Mutating a nanobody against BamE

The target is BamE from Sphingomonadales, part of the machinery that assembles bacterial outer membrane proteins.

Target sequence, possibly a single domain: MGLLVVFLASTITYGFKTGHLPVRPFDSDRWKRVERVDDHARIRMIEHLLWSGKLDGLSRGELVALLGPPSDTAYFREHDYVYRLGDERSLFSIDSEWLVLDVDASGRVSRYEVVRD

Starting nanobody: EVQLVESGGGQVETGGSLRLSCQASGSTSSIELMAWFRQRPGKEREFVATIDSSSGRATYGSSVKGRFTISRDNAKSTVYLQMNSLKPEDTAVYYCYALGDSFSSWGQGTQVTVSS

A model of the two together, with the target as the first chain:
């Protein structure tokens, strides 16, 4: 009960961040094909991406190869790279969610998190 | 701001080679990464290769790894894409991309056509 509940609660927490949208495995090609703000592909994949550890220690080139070019935005400029996840977690949310990443002195990803604007 | 100009595109037969160039101008010292992307007919723009401006580390897309080589000449602010063993599916508009602190820039693109 305890450990399974903790894992389920973590999954439910990420599910709450995606609203009513089903969570799906991360797929780099699908992530990179996102062209519109109302495409929910990134929101659906972000939970698995975070749990997978695929972002840990990536070089800049590896990051762009995996996720494509960062989003063009004025938001979150204190971070090194920013990717828009989507403008809605549900049909009634107006907040956007973003993946922000920072690199260390060697140029490798050292920190990342999901933030809201 | 950084401006990017691609050159070296053209038509070549299957199995042939081409070398693309991308010259950067403007605030080039702020560039952290340069890359090549391509857009094949009827397809979305896709990643081809990157080169890190400080370390020179290169990264490649799976469909081009082993056939394409990205390199740089920092003195000329120029990045190259050597494309060998070309296939018809490499036919695309190739775009240069520069990523820096608080900016990104795209070139106008150069057409590469690989005939059967």
């Amino acid at each position: 009960m305890g450990l399974l509940v903790v894992f389920l609660a973590s999954t439910i927490t990420y599910g709450f961040k995606t609203g009513h949208l089903p969570v799906r495995p991360f797929d780099s090609d699908r992530w990179k094909r996102v062209e519109r703000v109302d495409d929910h592909a990134r929101i659906r994949m972000i939970e698995h991406l975070l749990w997978s550890g695929k972002l840990d220690g990536l070089s800049r080139g590896e990051l762009v190869a995996l996720l494509g070019p960062p989003s063009d935005t004025a938001y979150f400029r204190e971070h090194d790279y920013v990717y828009r996840l989507g403008d809605e977690r549900s049909l009634f949310s107006i907040d956007s969610e973003w993946l922000v990443l920072d690199v260390d002195a060697s140029g490798r990803v050292s920190r990342y998190e999901v933030v809201r604007d | 701001e950084v401006q990017l100009v691609e050159s070296g595109g053209g038509q070549v037969e299957t199995g042939g080679s081409l070398r693309l160039s991308c010259q950067a101008s403007g605030s080039t010292s702020s560039i952290e990464l340069m890359a090549w992307f391509r857009q094949r007919p009827g397809k979305e723009r896709e990643f081809v290769a990157t080169i890190d401006s400080s370390s020179g580390r290169a990264t490649y897309g799976s469909s081009v790894k082993g056939r394409f080589t990205i390199s740089r000449d920092n003195a000329k602010s120029t990045v190259y894409l050597q494309m060998n063993s070309l296939k018809p599916e490499d036919t695309a508009v190739y775009y240069c991309y520069a990523l820096g602190d608080s900016f990104s820039s795209w070139g106008q693109g150069t057409q590469v056509t690989v005939s059967s």

The site on BamE includes a helix carrying Arg60, Gly61, Glu62, Val64 and Ala65, the flanking loop residues Ser59, Pro69 and Pro70, and the stretch from Arg77 to Tyr81. Target Arg33, Arg36 and Arg108 add positive charge. Residues are numbered sequentially along each chain, not by an antibody scheme.

All structures and effects on binding here come from computer modelling, not measurement. Each mutant is made from, and compared with, the working design, meaning the best one so far.

1. Q: What do E32Y, R57E and Y97I do together to the starting nanobody? A: They are predicted to diminish binding sharply. Beforehand, binder Glu32 hydrogen-bonds to target Tyr81, binder Arg57 lies near the like-charged target Arg108, and binder Tyr97 rests on target Pro69. The mutant cannot be placed reliably on BamE, and no single mutation can be blamed. The starting design stays.

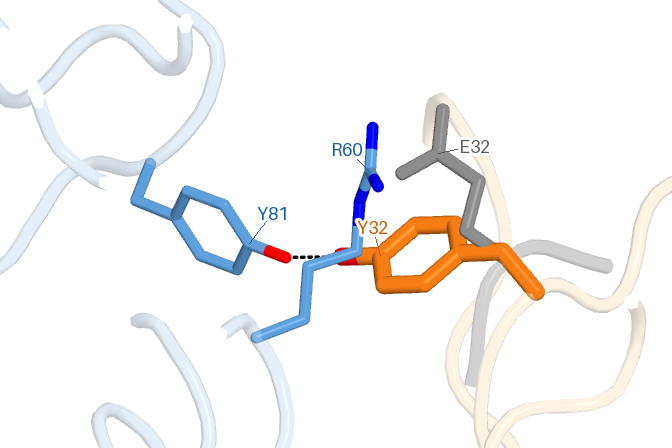
E32Y is shown with target Arg60 and Tyr81, the old side chain in gray, the new one in orange and target residues in blue. In every panel, a dashed line is a polar contact in that particular model; the text goes by what most predictions agree on, which may be fewer bonds.

2. Q: How does D52E, in CDR2, fare? A: It ranks higher and becomes the working design. Binder Asp52 forms a salt bridge with target Arg60. Glu52 instead lies against Arg60 and hydrogen-bonds to target Ser59 and the backbone of Arg60 and Gly61. The extra methylene probably lets the carboxylate reach the start of the helix, where exposed backbone amides suit a negative charge.

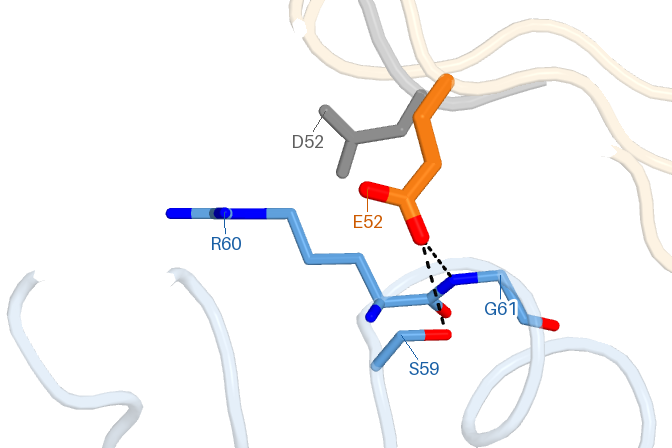
D52E is shown with target Ser59, Arg60 and Gly61.

3. Q: What follows from R57S, also in CDR2? A: The mutant ranks lower, so Arg57 stays. Binder Arg57 touches target Ser59 while sitting near target Arg108, whereas Ser57 makes no lasting contact. Losing the long side chain may cost more than relieving the charge repulsion gains.

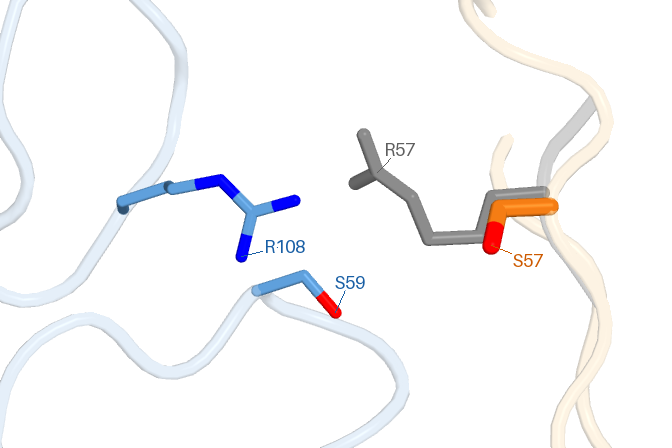
R57S appears with target Ser59 and Arg108.

4. Q: What is the effect of L33I, in CDR1? A: Predicted binding is greatly diminished, and the mutation is dropped. Binder Leu33 sits against target Arg60 and Val64, but isoleucine yields no dependable complex. Since the two are equally large and similarly hydrophobic, exact shape seems to matter here.

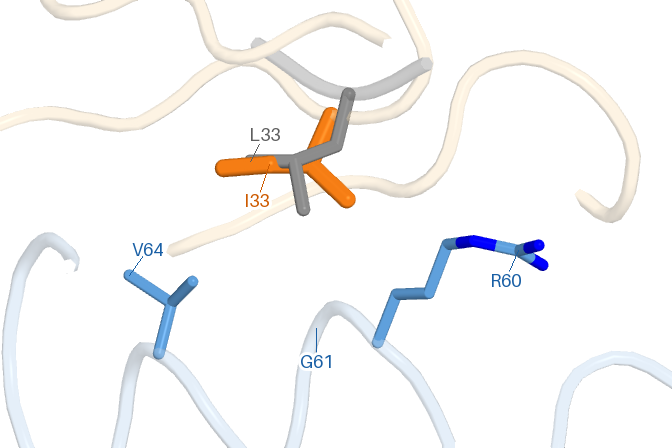
L33I is drawn with target Arg60, Gly61 and Val64.

5. Q: Where does E52S rank? A: Far lower, so Glu52 stays. The binder's glutamate hydrogen-bonds to target Ser59 and the helix backbone, while the serine mutant has no trustworthy placement. Serine can form hydrogen bonds, but presumably lacks the reach and charge for this spot.

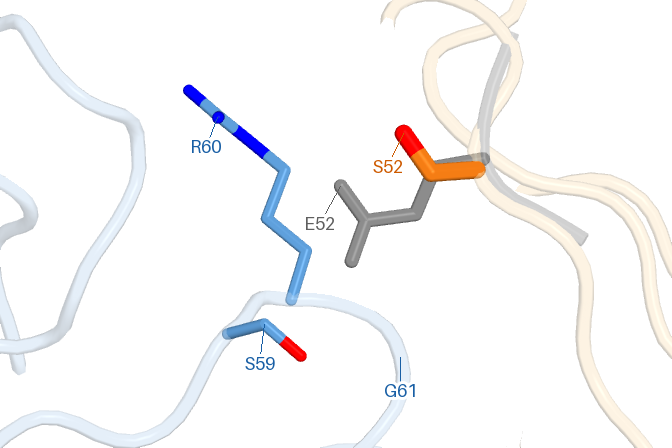
E52S is shown beside target Ser59, Arg60 and Gly61.

6. Q: What does E32L, in CDR1, do? A: It is predicted to boost binding and is carried forward. In the working design, binder Glu32 has a salt bridge to target Arg60 and a hydrogen bond to target Tyr81. Leu32 simply leans on Arg60. Elsewhere, binder Thr50 loses touch with target Val64, and binder Arg57 with target Ser59. The contacts alone do not explain the gain, though leucine may cover arginine's aliphatic stem without the cost of stripping water from a carboxylate.

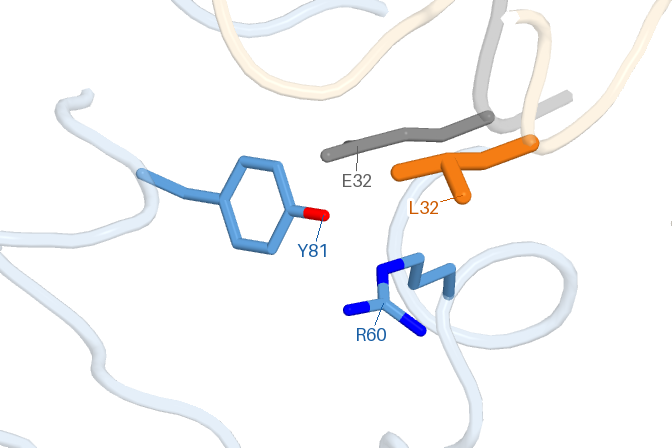
E32L appears with target Arg60 and Tyr81.

7. Q: How does the combination of L32D, R57N and Y97M compare? A: It ranks far lower and is set aside. The mutations alter the binder's leucine on target Arg60, its arginine near target Arg108 and its aromatic ring on target Pro69. With the resulting complex uncertain, their effects cannot be separated.

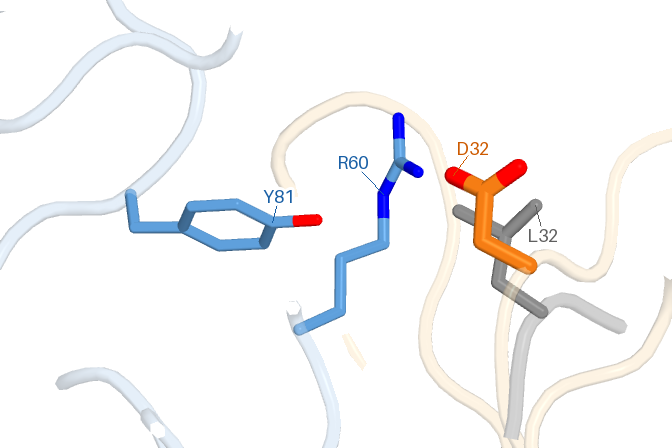
L32D is drawn with target Arg60 and Tyr81.

8. Q: What happens with L33M? A: This mutation is predicted to diminish binding steeply and is not kept. Binder Leu33 fits against target Arg60 and Val64, but no convincing arrangement emerges with methionine. A longer, more flexible chain may fit poorly despite being hydrophobic.

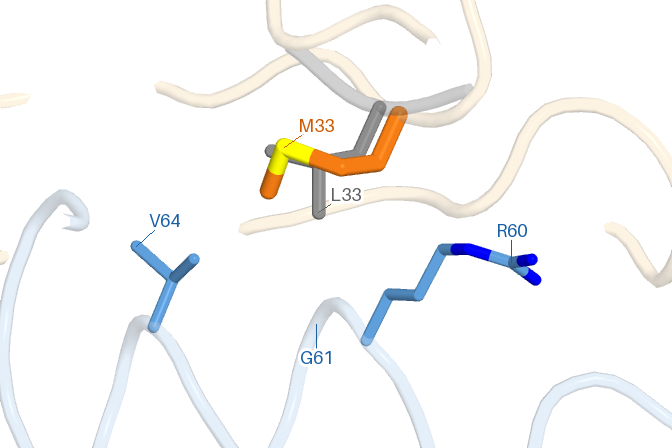
L33M is shown with target Arg60, Gly61 and Val64.

9. Q: What comes of L32W, L33I and T50H together? A: The mutant ranks far below the working design, which stands. Binder Leu32, Leu33 and Thr50 all lie against the target helix, and where their replacements sit is unclear. L33I already ranks far lower on its own, so the new rings need not be responsible.

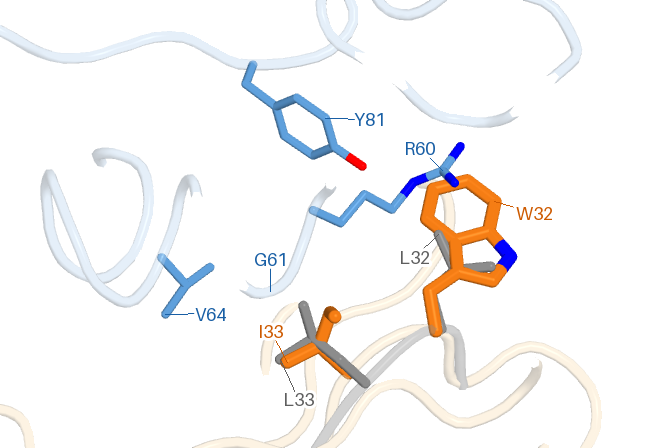
L32W and L33I are overlaid on the earlier design's pose, with target Arg60, Gly61, Val64 and Tyr81.

10. Q: How do E52Q, R57H and L99G affect the design? A: They are predicted to diminish binding greatly, and none is retained. The binder loses the acid that hydrogen-bonds to target Ser59 and Gly61, the arginine near target Arg108, and the CDR3 leucine covering target Pro70 and Tyr81. Lost charge and lost packing could both contribute, but there is no reliable structure to tell.

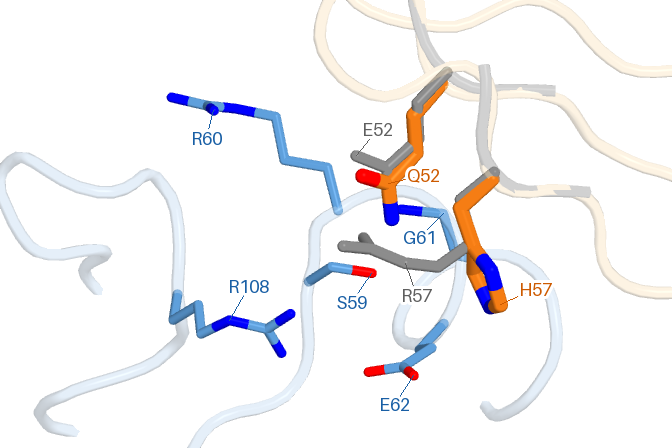
E52Q and R57H are overlaid on the earlier design's pose, with target Ser59, Arg60, Gly61, Glu62 and Arg108.

11. Q: What happens with L33V? A: It ranks higher, and Val33 joins the working design. Binder Leu33 touches target Arg60 and Val64, whereas Val33 touches Arg60 and Gly61. Binder Thr50 gives up its own contact with Gly61. The compact valine may let CDR1 settle more snugly against the helix, where glycine leaves room for a close approach.

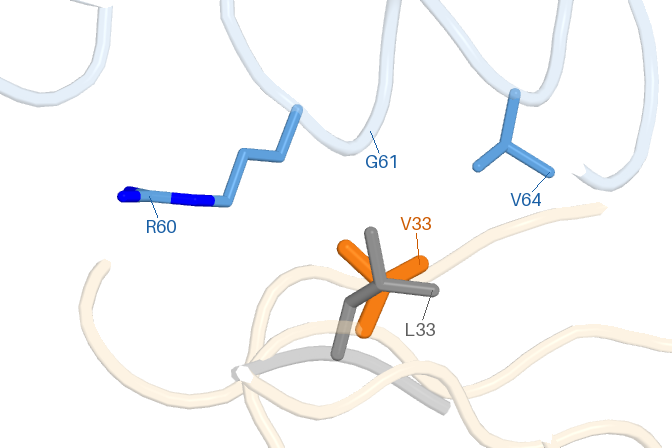
L33V appears with target Arg60, Gly61 and Val64.

12. Q: How does V33A fare? A: Predicted binding is much diminished, so Val33 stays. The binder's valine meets target Arg60 and Gly61, while the alanine mutant has no well-defined position on BamE. A lone methyl group is probably too small to fill the space.

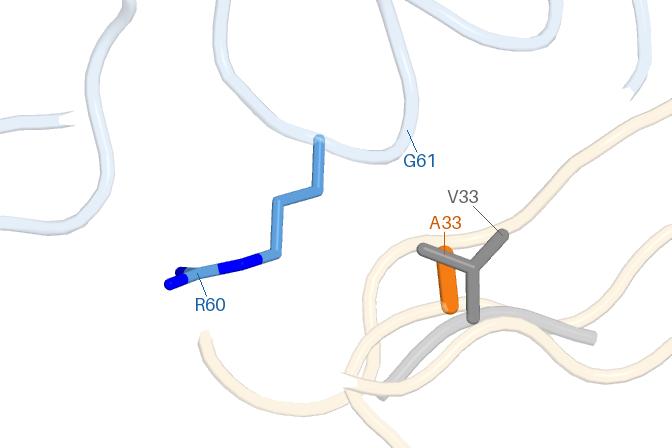
V33A is drawn with target Arg60 and Gly61.

13. Q: Where does a mutant with L32Y, T50H and R57S rank? A: Far lower, leaving the working design unchanged. Beforehand, binder Leu32 contacts target Arg60, binder Thr50 is back against target Val64, and binder Arg57 is near target Arg108. The new contacts cannot be established. R57S alone ranks lower in an earlier design, but its share here is unknown.

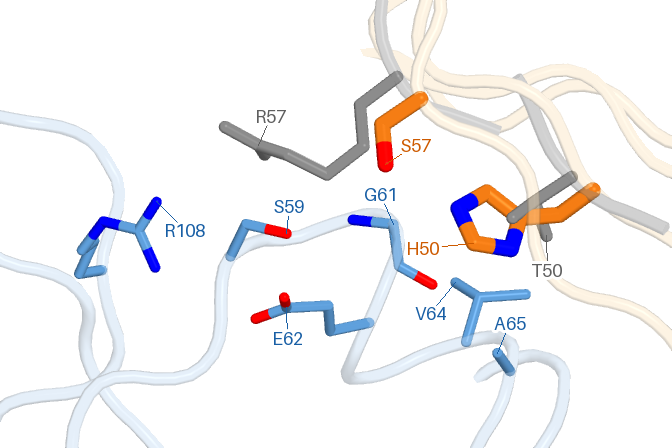
T50H and R57S are shown with target Ser59, Gly61, Glu62, Val64, Ala65 and Arg108.

14. Q: What is the effect of V33Q? A: It is predicted to diminish binding severely and is discarded. Binder Val33 nestles against target Arg60 and Gly61, but glutamine gives no credible bound structure. Its longer, polar side chain seems ill suited to a close, nonpolar contact.

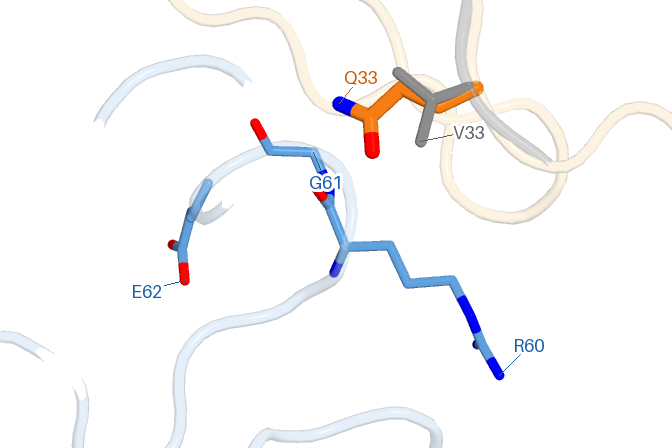
V33Q is overlaid on the earlier design's pose, with target Arg60, Gly61 and Glu62.

15. Q: What do L32P, E52D and T59S do together? A: The mutant ranks far lower and is not kept. In the working design, binder Leu32 touches target Arg60, binder Glu52 hydrogen-bonds to target Ser59 and Gly61, and binder Thr59 touches target Ala65. The mutant's placement is doubtful. E52D reverses an earlier gain and proline may distort CDR1, but neither effect is isolated here.

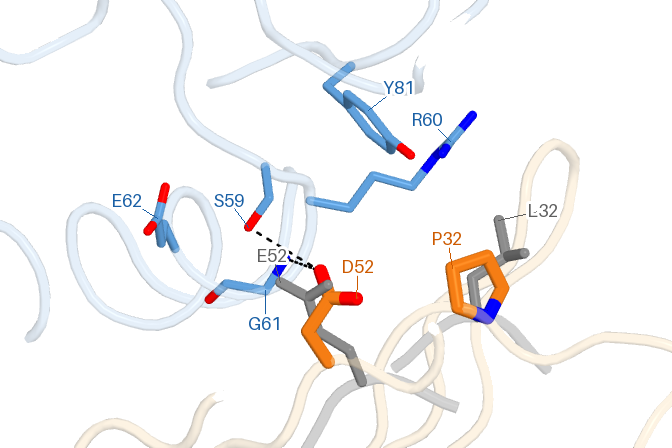
E52D and L32P appear with target Ser59, Arg60, Gly61, Glu62 and Tyr81.

16. Q: How does the combination of A58T, L99H and D101R compare? A: It is predicted to boost binding, and all three mutations are kept. In CDR3, binder Leu99 rests on target Pro70 and Tyr81, whereas His99 both touches and hydrogen-bonds to Tyr81. Binder Asp101 has no stable partner, but Arg101 forms a salt bridge with target Asp80 and a hydrogen bond to the backbone of target Glu78. Binder position 58, in CDR2, makes no lasting contact either way. Elsewhere, binder Glu52 regains contact with target Arg60, and binder Glu44 is no longer near the like-charged target Glu35. The new CDR3 bonds plausibly help, though no mutation can be credited individually.

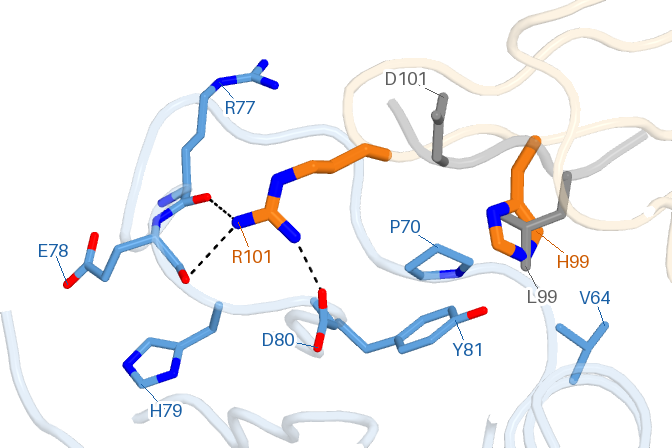
L99H and D101R are drawn with target Pro70, Arg77, Glu78, His79, Asp80 and Tyr81.

The best design overall carries E32L, L33V, D52E, A58T, L99H and D101R. It ranks far higher than the starting nanobody, and its interface is predicted with confidence.

Final sequence: EVQLVESGGGQVETGGSLRLSCQASGSTSSILVMAWFRQRPGKEREFVATIESSSGRTTYGSSVKGRFTISRDNAKSTVYLQMNSLKPEDTAVYYCYAHGRSFSSWGQGTQVTVSS

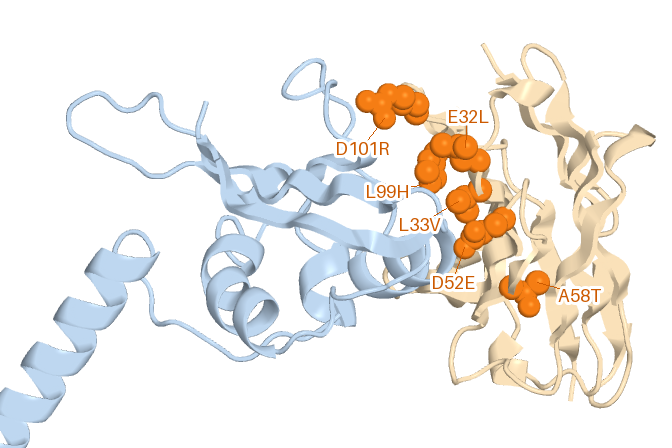
The whole final complex is shown with the target in pale blue, the binder in pale orange and side chains that differ from the start as orange spheres.

For this target, the predictions favor a close fit around the start of the Arg60 helix. At binder position 52 they prefer glutamate, which reaches target Ser59 and the helix backbone, over aspartate and especially serine. At binder position 32, leucine against target Arg60 outranks glutamate, despite the salt bridge given up. Binder position 33 is particularly selective: valine leads, leucine follows, and isoleucine, methionine, alanine and glutamine all rank far lower.

Beyond the helix, the favored design pairs binder His99 with target Tyr81 and a positive Arg101 with target Asp80, although these are supported only as a set with Thr58. It keeps the binder's aromatic Phe37, Tyr97 and Trp106 around target Pro69, its Phe47 on target Ala65 and its Glu44 in a salt bridge with target Arg36, none of which is tested alone.

The predictions argue against shortening binder Glu52, treating hydrophobic residues as interchangeable at position 33, or trading Arg57 for serine merely because a like charge is nearby. Aromatic residues at binder position 32 and histidine at 50 also warrant caution, though they appear only alongside other mutations.